Biochemist: The target is a CENP-V/GFA domain-containing protein: MTTKHWYNGSCHCGTVRFRVHLDTHFGTSKCNCTFCWKQRNWNVCGLKPEDFELLAGADLMSTYARKTETFELSHRFCAKCGTHTHGDGYLEEMGGAMVSVRVAALDDLNIEDLVSAPIYYCDGRRDNWWNPPEEIRHL

The starting binder is a nanobody, numbered sequentially rather than by an antibody scheme: QWQLVESGGGLVQAGGSLRLSCTASGFLSPNILIGWYRQTAGNEREWVAFISFFGDTNYADSVKGRFTISRDNAKNTVYLQMNSLKPEDTAVYYCAAVDTLNLKVSWGQGTPVTVSS

Predicted structure:
């Protein structure tokens, strides 16, 4: 067990604010699938609801929701500035709610911590998310 | 390349045990949830047990206390220990991986389990 710390996050205009309880050693994820490419979607995944607290801006968030037979995932962004901050999903198989946070939305994450943490690159375009794609420099 | 390979199914008497294995052909990352579904003839697949990258588990009510899911990250393998088996546990068991970044599900081929009375 490693040490979790609370980190502050926000959208660009400051309307949506949150805090998240995470350990930088968890690593982050990137994928080359069409969704992740268009969204520039770089996340800390696999958080529980107790690791996330929305502090402001609930009434001014918008949602892009994606749903399959298996689970649903809502991507949250500020309605004023367009910044995506976090996502939440529901998967009954895991007891309900799950949370992810956009790395770029974190305000007080030390750059050295970020670059020393592992990044899991996934080749989602070829449905080979077990392995990194051949090219990652543009992700 | 192959994604999920199951093993360990078979015929067992009621009250007995089996251990199923599911091996992924690559690494399992934090965005991947992996676990087991089962399906009886004429019915939809139902989820059985799931485990996260961090080891968090969840079980269907019908198997709680009897089944245990675990993982061995070094081997990219997830196990389902099935104890106190009942005839109603008879099904084809499917390993499944859910990628929460890509909204994709990958399925294994299925391994049949028959529990006789």
């Amino acid at each position: 067990m490693t040490t979790k710390h609370w980190y502050n996050g926000s959208c660009h205009c400051g309307t949506v604010r949150f805090r998240v309880h995470l350990d930088t050693h968890f690593g982050t994820s990137k994928c080359n699938c069409t969704f992740c490419w268009k969204q520039r979607n770089w996340n800390v995944c696999g958080l529980k609801p107790e690791d996330f607290e929305l502090l402001a801006g609930a009434d001014l968030m918008s949602t892009y929701a994606r749903k399959t037979e298996t689970f649903e995932l809502s991507h949250r962004f500020c309605a004023k500035c367009g910044t995506h901050t976090h996502g939440d999903g529901y998967l009954e198989e895991m007891g309900g709610a799950m949370v992810s946070v956009r790395v770029a939305a974190l305000d007080d994450l030390n750059i050295e911590d970020l670059v020393s943490a592992p990044i899991y690159y996934c080749d989602g375009r070829r449905d080979n998310w077990w392995n990194p794609p051949e090219e990652i420099r543009h992700l | 390349q192959w994604q999920l390979v199951e093993s360990g199914g078979g015929l067992v008497q009621a009250g007995g045990s089996l251990r199923l294995s599911c091996t992924a052909s690559g690494f399992l990352s934090p965005n991947i949830l992996i676990g087991w579904y089962r399906q009886t003839a004429g019915n939809e697949r139902e989820w059985v047990a799931f485990i996260s990258f961090f080891g968090d588990t969840n079980y269907a009510d019908s198997v709680k206390g009897r089944f245990t899911i675990s993982r061995d990250n070094a081997k990219n393998t997830v196990y389902l220990q099935m104890n106190s088996l009942k005839p109603e546990d008879t099904a084809v068991y499917y390993c499944a991986a859910v990628d929460t970044l890509n909204l994709k599900v990958s399925w294994g081929q299925g391994t049949p389990v028959t529990v006789s009375s």

How does it sit?

Structural biologist: The structures and binding effects here are all computed, not measured. CDR1 lies against target Ser29, Cys45 and Tyr120. CDR2 reaches target Phe26 and Lys48 and, with framework Tyr37 and Trp47, holds the target loop from Glu92 to Met94. CDR3 meets target Cys31, Phe71 and Trp129, while several binder residues surround target Trp130.

Biochemist: Take threonine 100 to aspartate with lysine 104 to leucine, in CDR3. Thr100 only grazes the target, while Lys104 forms a salt bridge with target Asp127 and rests on Trp129. Is this design predicted to bind more strongly?

Structural biologist: No, far more weakly, and it has no reliable modelled pose. Losing the salt bridge is a plausible cause, but the new aspartate could also be responsible. The starting design remains the incumbent, our best so far.

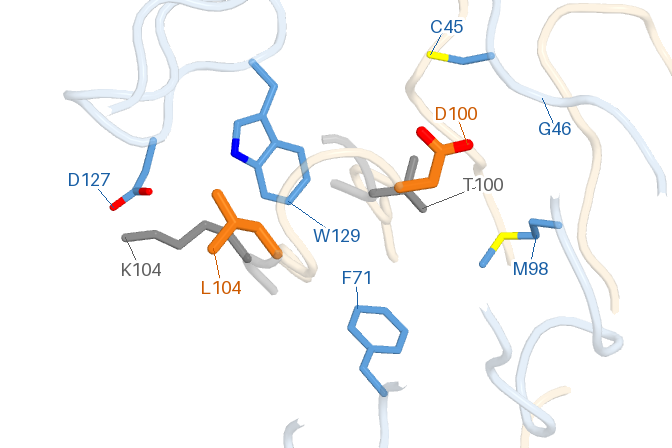
Threonine 100 to aspartate and lysine 104 to leucine near target Phe71, Asp127 and Trp129, with old side chains gray, new ones orange and target residues blue. These views use one predicted model apiece and draw its polar contacts as dashes; the text goes by what most predictions agree on, which may be fewer bonds.

Biochemist: In CDR1, Phe27 touches target Tyr120 and Trp130, and Pro30 touches that same tyrosine. Does phenylalanine 27 to valine with proline 30 to isoleucine make the binder less effective?

Structural biologist: No, it is predicted to be about equally effective, so the incumbent stays. Val27 keeps a backbone hydrogen bond to target Trp130 but stops packing against it, while Ile30 adds contact from target Phe26 through Ser29. Gains and losses may cancel.

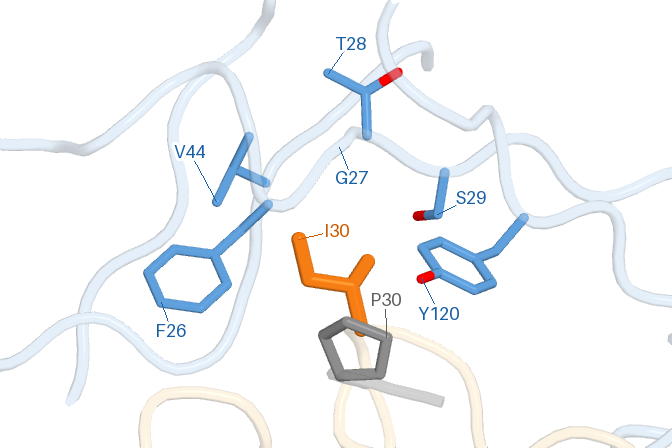
Proline 30 to isoleucine beside target Phe26, Ser29 and Tyr120.

Biochemist: Asn58 in CDR2 hydrogen-bonds to the backbone of target Glu92 and Glu93. Does asparagine 58 to histidine improve recognition when paired with lysine 104 to methionine, which replaces the partner of target Asp127?

Structural biologist: No, predicted recognition worsens greatly, and no dependable pose emerges. Two polar anchors change at once, so I cannot divide the blame.

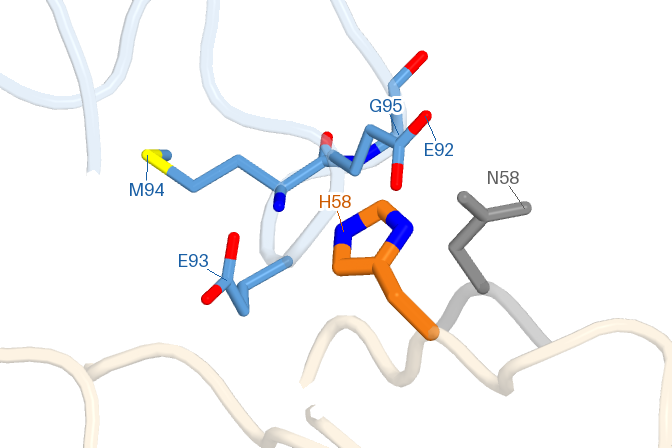
Asparagine 58 to histidine beside target Glu92 through Gly95.

Biochemist: Does asparagine 58 to arginine alone, at those same backbone contacts, leave binding intact?

Structural biologist: No, it severely impairs predicted binding, again leaving the pose uncertain. A positive charge might seem suited to two glutamates, but asparagine bonds to their backbone, and arginine is probably too long to do likewise.

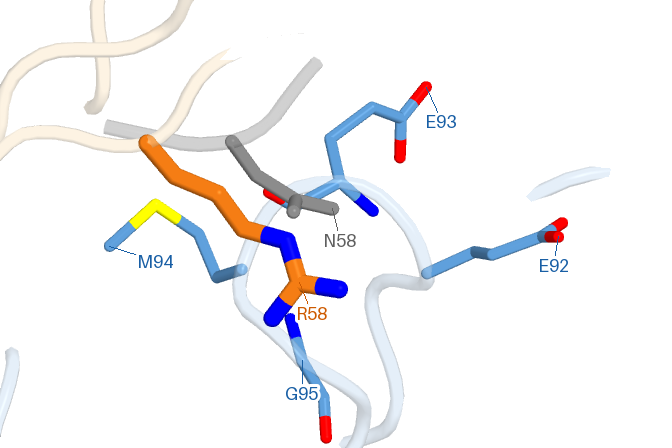
Asparagine 58 to arginine near target Glu92, Glu93 and Met94.

Biochemist: Asn31 in CDR1 hydrogen-bonds to target Ser29 and touches target Cys45. Is the asparagine 31 to glutamine design predicted to bind more strongly?

Structural biologist: No, it appears comparable and is not kept. Gln31 makes both of the same contacts, suggesting that the site accepts a longer amide without benefiting from it.

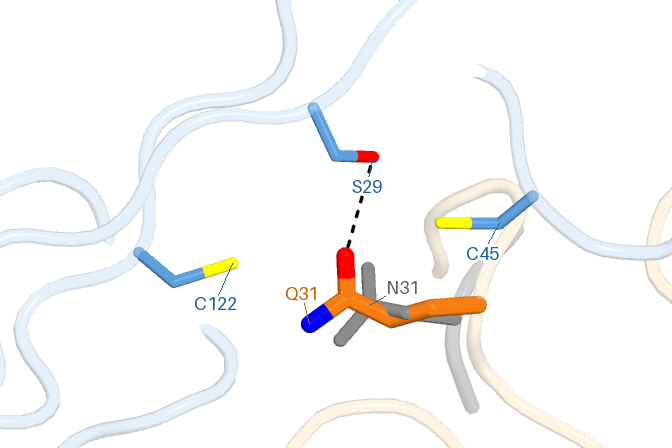
Asparagine 31 to glutamine with target Ser29, Cys45 and Cys122.

Biochemist: Leu101 in CDR3 rests against target Cys31. Does leucine 101 to phenylalanine render the binder less effective?

Structural biologist: No, it is predicted to be more effective, and this becomes the incumbent. The ring keeps target Cys31 and adds Ser29, Lys30, Cys36, Asn41, Asn43 and Cys45, apparently filling a pocket that leucine leaves partly empty. The binder's N-terminal contacts also shift, with Trp2 now against target Trp130 and new hydrogen bonds to target Asn131.

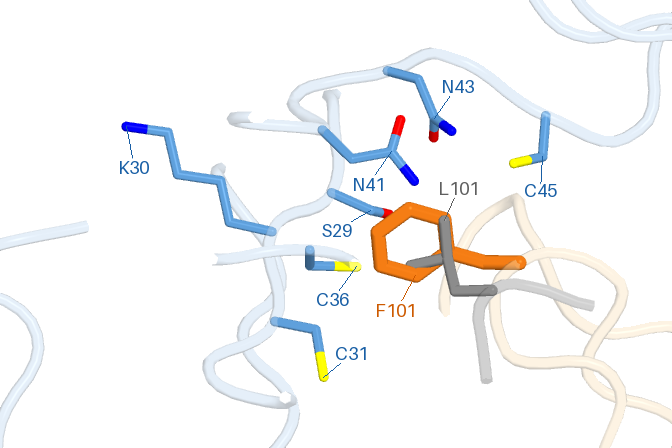
Leucine 101 to phenylalanine among target Cys31, Cys36, Asn43 and Cys45.

Biochemist: Phe54 in CDR2 now leans on target Phe26. Does phenylalanine 54 to threonine confer improved recognition?

Structural biologist: No, computed recognition is essentially unaffected, and Phe54 stays. Threonine still reaches target Phe26, so that contact does not seem to require a ring.

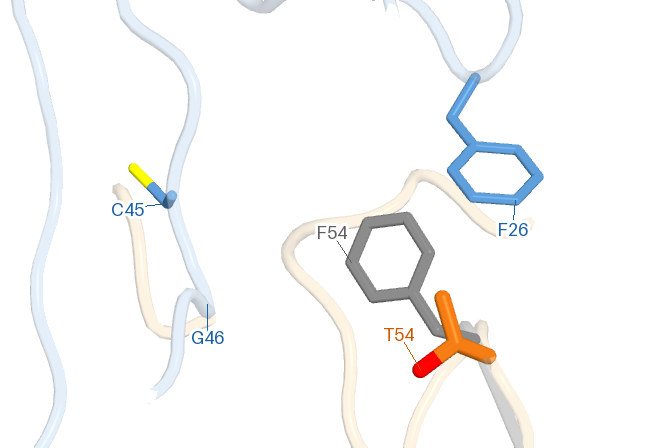
Phenylalanine 54 to threonine near target Phe26, Cys45 and Gly46.

Biochemist: Ala97, at the base of CDR3, touches target Trp130. Does alanine 97 to isoleucine leave binding intact?

Structural biologist: No, it impairs modelled binding. Ile97 still touches the tryptophan, but binder Gln1 and Trp2 lose their hydrogen bonds to target Asn131. The branched side chain may push the neighbouring surfaces apart.

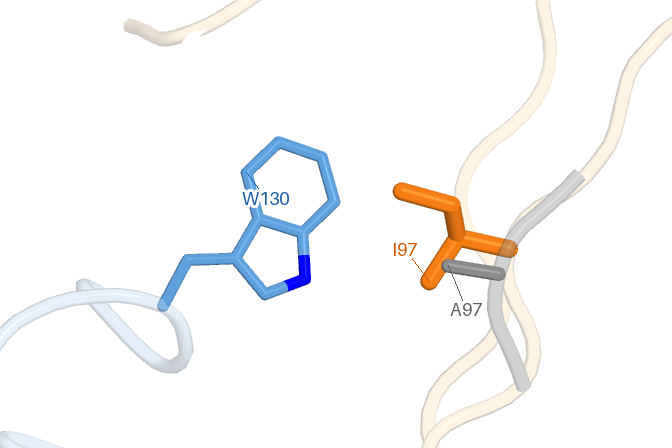
Alanine 97 to isoleucine beside target Trp130.

Biochemist: Back to binder Asn31, against target Ser29 and Cys45. Is asparagine 31 to histidine predicted to strengthen binding?

Structural biologist: Yes, and this design becomes the incumbent, carrying Phe101 with it. His31 retains the hydrogen bond to target Ser29 and the contact with Cys45, and also packs against that serine. A flat polar ring probably fits more snugly than either amide. Elsewhere, binder Leu33 picks up target Leu91.

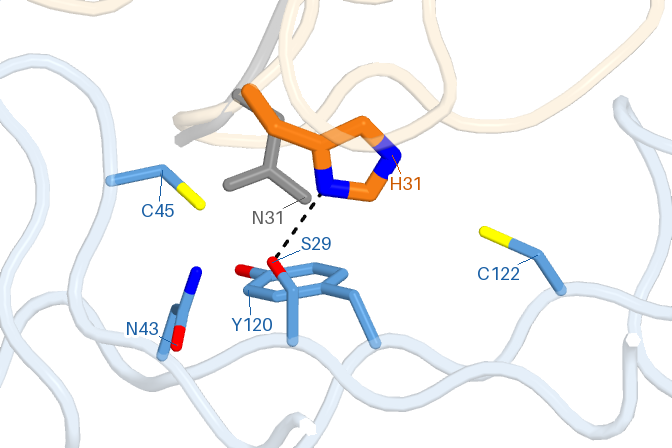
Asparagine 31 to histidine with target Ser29, Cys45 and Tyr120.

Biochemist: Asn102 in CDR3 contacts target Cys31 and Trp129. Does asparagine 102 to arginine make the binder less effective?

Structural biologist: Yes, much less effective in the prediction. Yet Arg102 gains a salt bridge to target Asp127 and touches Cys33, Gly124 and Trp129. Some packing is lost elsewhere, including binder His31 against target Ser29, but the contacts do not explain so large a drop.

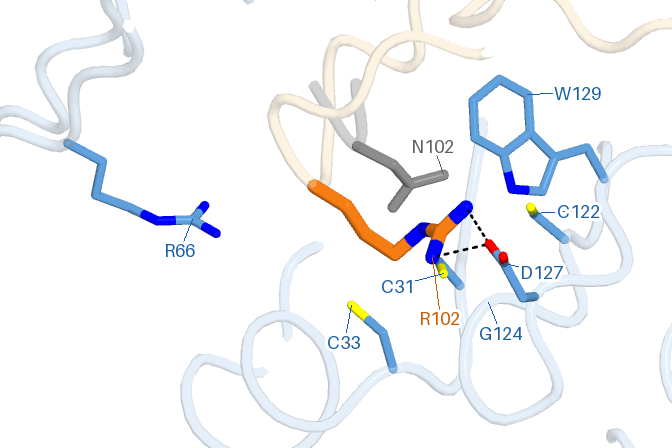
Asparagine 102 to arginine near target Cys33, Asp127 and Trp129.

Biochemist: Consider leucine 28 to tryptophan with asparagine 58 to lysine. Leu28 in CDR1 just brushes target Tyr120, and Asn58 holds the backbone of target Glu92 and Glu93. Does recognition improve?

Structural biologist: No, predicted recognition worsens sharply. Trp28 remains peripheral. Lys58 trades the backbone bonds for a salt bridge to target Glu92, and binder Trp47 loses contact with that glutamate. Given the arginine result at 58, I suspect the lysine, though this pair does not isolate it.

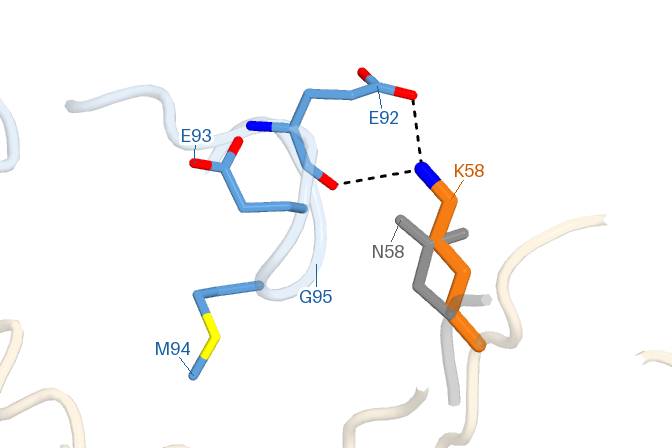
Asparagine 58 to lysine beside target Glu92 through Gly95.

Biochemist: Asp56 in CDR2 forms a salt bridge with target Lys48. Does aspartate 56 to tyrosine leave binding intact?

Structural biologist: No, binding is expected to suffer badly. Tyr56 scarcely reaches the lysine and cannot pair with its charge. A small acidic group probably suits this spot better than a bulky neutral ring.

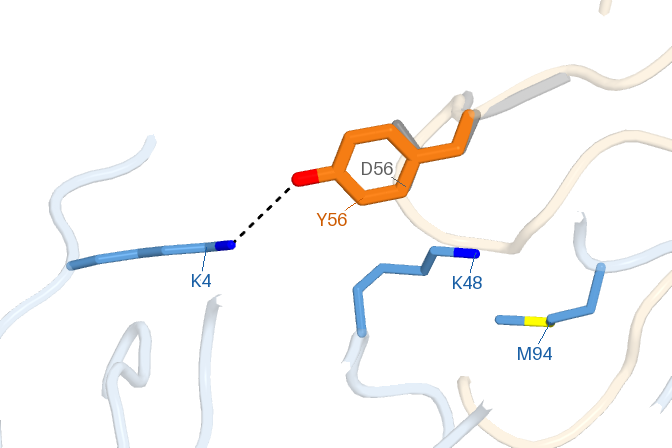
Aspartate 56 to tyrosine with target Lys4, Lys48 and Met94.

Biochemist: Asparagine 58 to glutamine keeps the amide that bonds to the target loop's backbone and adds one methylene. Is it predicted to bind more strongly?

Structural biologist: No, far more weakly. Gln58 loses those bonds and merely skims target Lys48. Binder Tyr37 also loses its hydrogen bond to target Glu93, and binder Trp47 its contact with Glu92. Length seems critical, with consequences for the neighbours too.

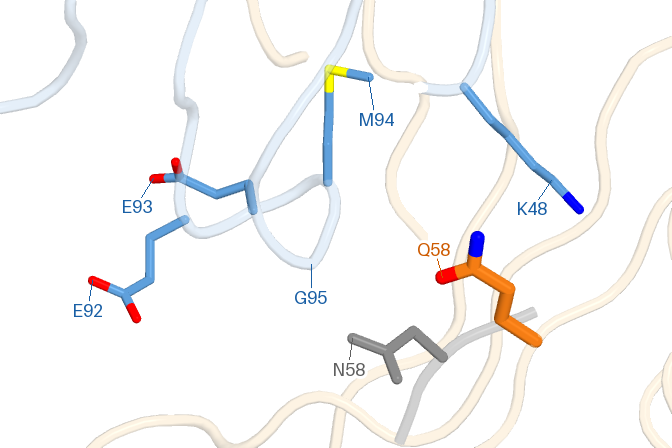
Asparagine 58 to glutamine with target Lys48, Glu92 and Glu93.

Biochemist: Binder Phe101 occupies the pocket lined by target Ser29, Cys31, Cys36 and Cys45. Does phenylalanine 101 to tryptophan render the binder less effective?

Structural biologist: Yes, it is predicted to be far less effective. Trp101 loses target Ser29, Lys30 and Cys31 and reaches target His75 and Ser100 instead. The larger ring apparently cannot sit the same way, so the pocket seems to prefer a size between leucine and tryptophan.

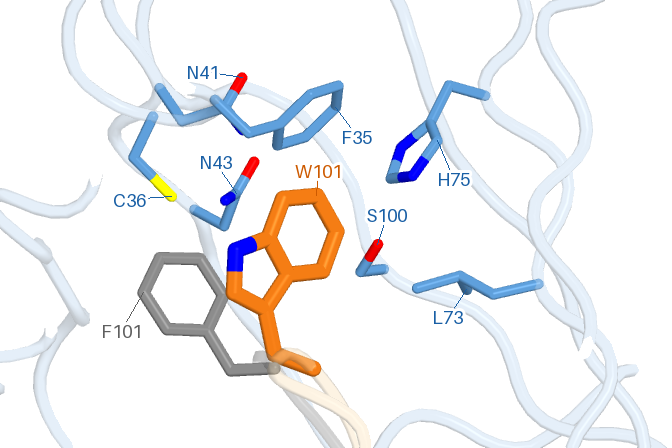
Phenylalanine 101 to tryptophan among target Cys36, Asn43, His75 and Ser100.

Biochemist: Leu103 in CDR3 nestles against target Arg66, Thr68, Phe71 and Leu73. Does leucine 103 to tyrosine confer better recognition?

Structural biologist: No, modelled recognition worsens. Tyr103 keeps target Phe71 and Leu73 but loses the other two. Branched leucine may follow this surface better than a long, flat side chain.

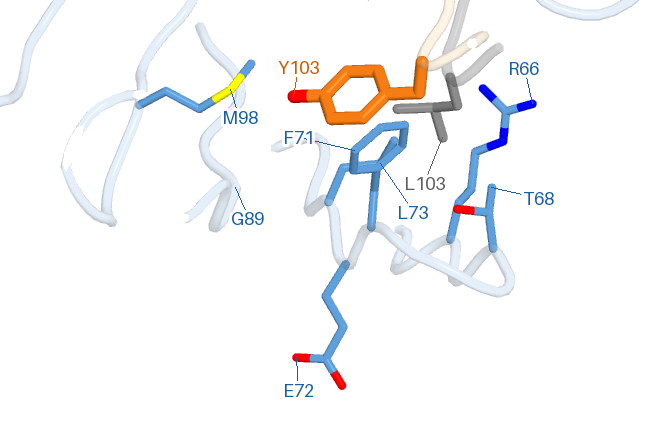
Leucine 103 to tyrosine near target Arg66, Thr68, Phe71 and Leu73.

Biochemist: Asparagine 58 to aspartate preserves the shape that meets the backbone of target Glu92 and Glu93. Does it leave binding intact?

Structural biologist: No, predicted binding falls steeply, and Asp58 has no stable contact with the target. Aspartate lacks the amide's hydrogen-bond donor and is probably repelled by the glutamates, so shape alone seems insufficient.

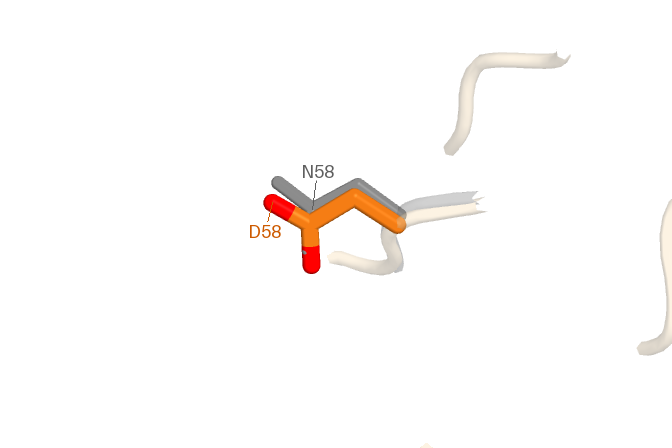
Asparagine 58 to aspartate, with the incumbent laid onto the new pose.

Biochemist: Binder Phe54 touches target Phe26 and Gly46, and Asp99 in CDR3 touches target Trp130. Is phenylalanine 54 to tyrosine with aspartate 99 to asparagine predicted to bind more strongly?

Structural biologist: Yes, it appears to, and both edits are kept. Tyr54 retains the old contacts, adds target Cys45 and Leu47, and hydrogen-bonds to the backbone of that cysteine. Asn99 bonds to the backbone of target Trp129 and lies against both Trp129 and Trp130. These gains may outweigh binder Asp56 losing its salt bridge to target Lys48, but neither edit can be credited alone.

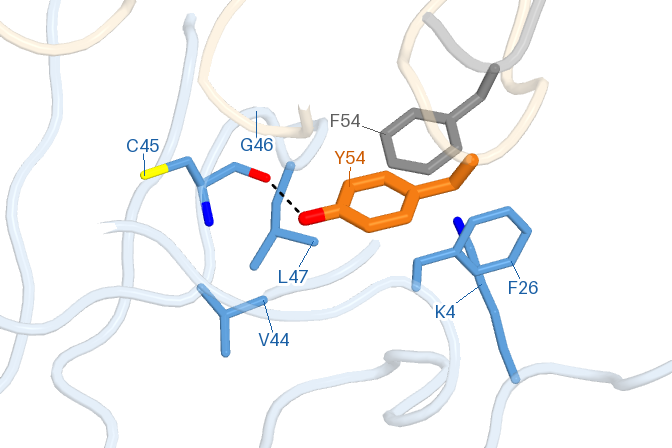
Phenylalanine 54 to tyrosine with target Phe26, Cys45, Gly46 and Leu47.

Biochemist: Which design is best overall?

Structural biologist: That one, carrying His31, Tyr54, Asn99 and Phe101. It is predicted to bind far better than the start, with a confidently modelled interface.

Its sequence is: QWQLVESGGGLVQAGGSLRLSCTASGFLSPHILIGWYRQTAGNEREWVAFISFYGDTNYADSVKGRFTISRDNAKNTVYLQMNSLKPEDTAVYYCAAVNTFNLKVSWGQGTPVTVSS

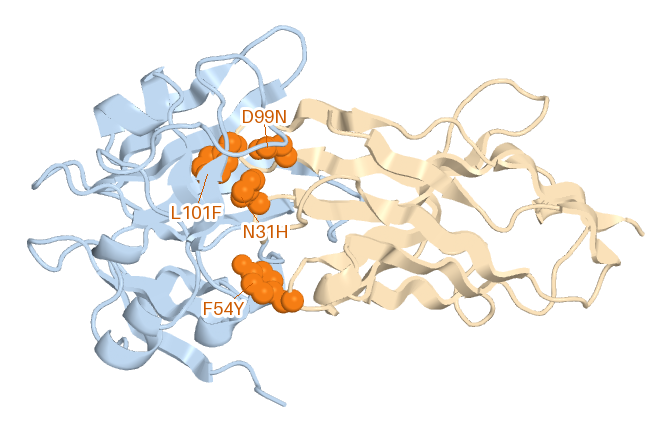
The whole final complex, with the target pale blue, the binder pale orange and side chains that differ from the start as orange spheres.

Biochemist: What does this target want from a binder?

Structural biologist: The predictions favor phenylalanine at 101 for the pocket around target Cys31 and Cys45, and histidine at 31 against target Ser29. They also favor side chains that hydrogen-bond to the target's backbone: above all Asn58, and, as a pair, Tyr54 and Asn99.

Around these, they favor a small Ala97 beside target Trp130, Leu103 against target Phe71 and Leu73, and an acidic Asp56, which pairs with target Lys4 in the final model. Binder Lys104 opposite target Asp127 looks worth keeping, although it is never edited alone.

They disfavor extra bulk at binder positions 56, 97 and 103, tryptophan at 101, arginine at 102 and every replacement tried at 58. A new salt bridge does not rescue the designs with Lys58 or Arg102, which suggests that close fit matters more here than added charge.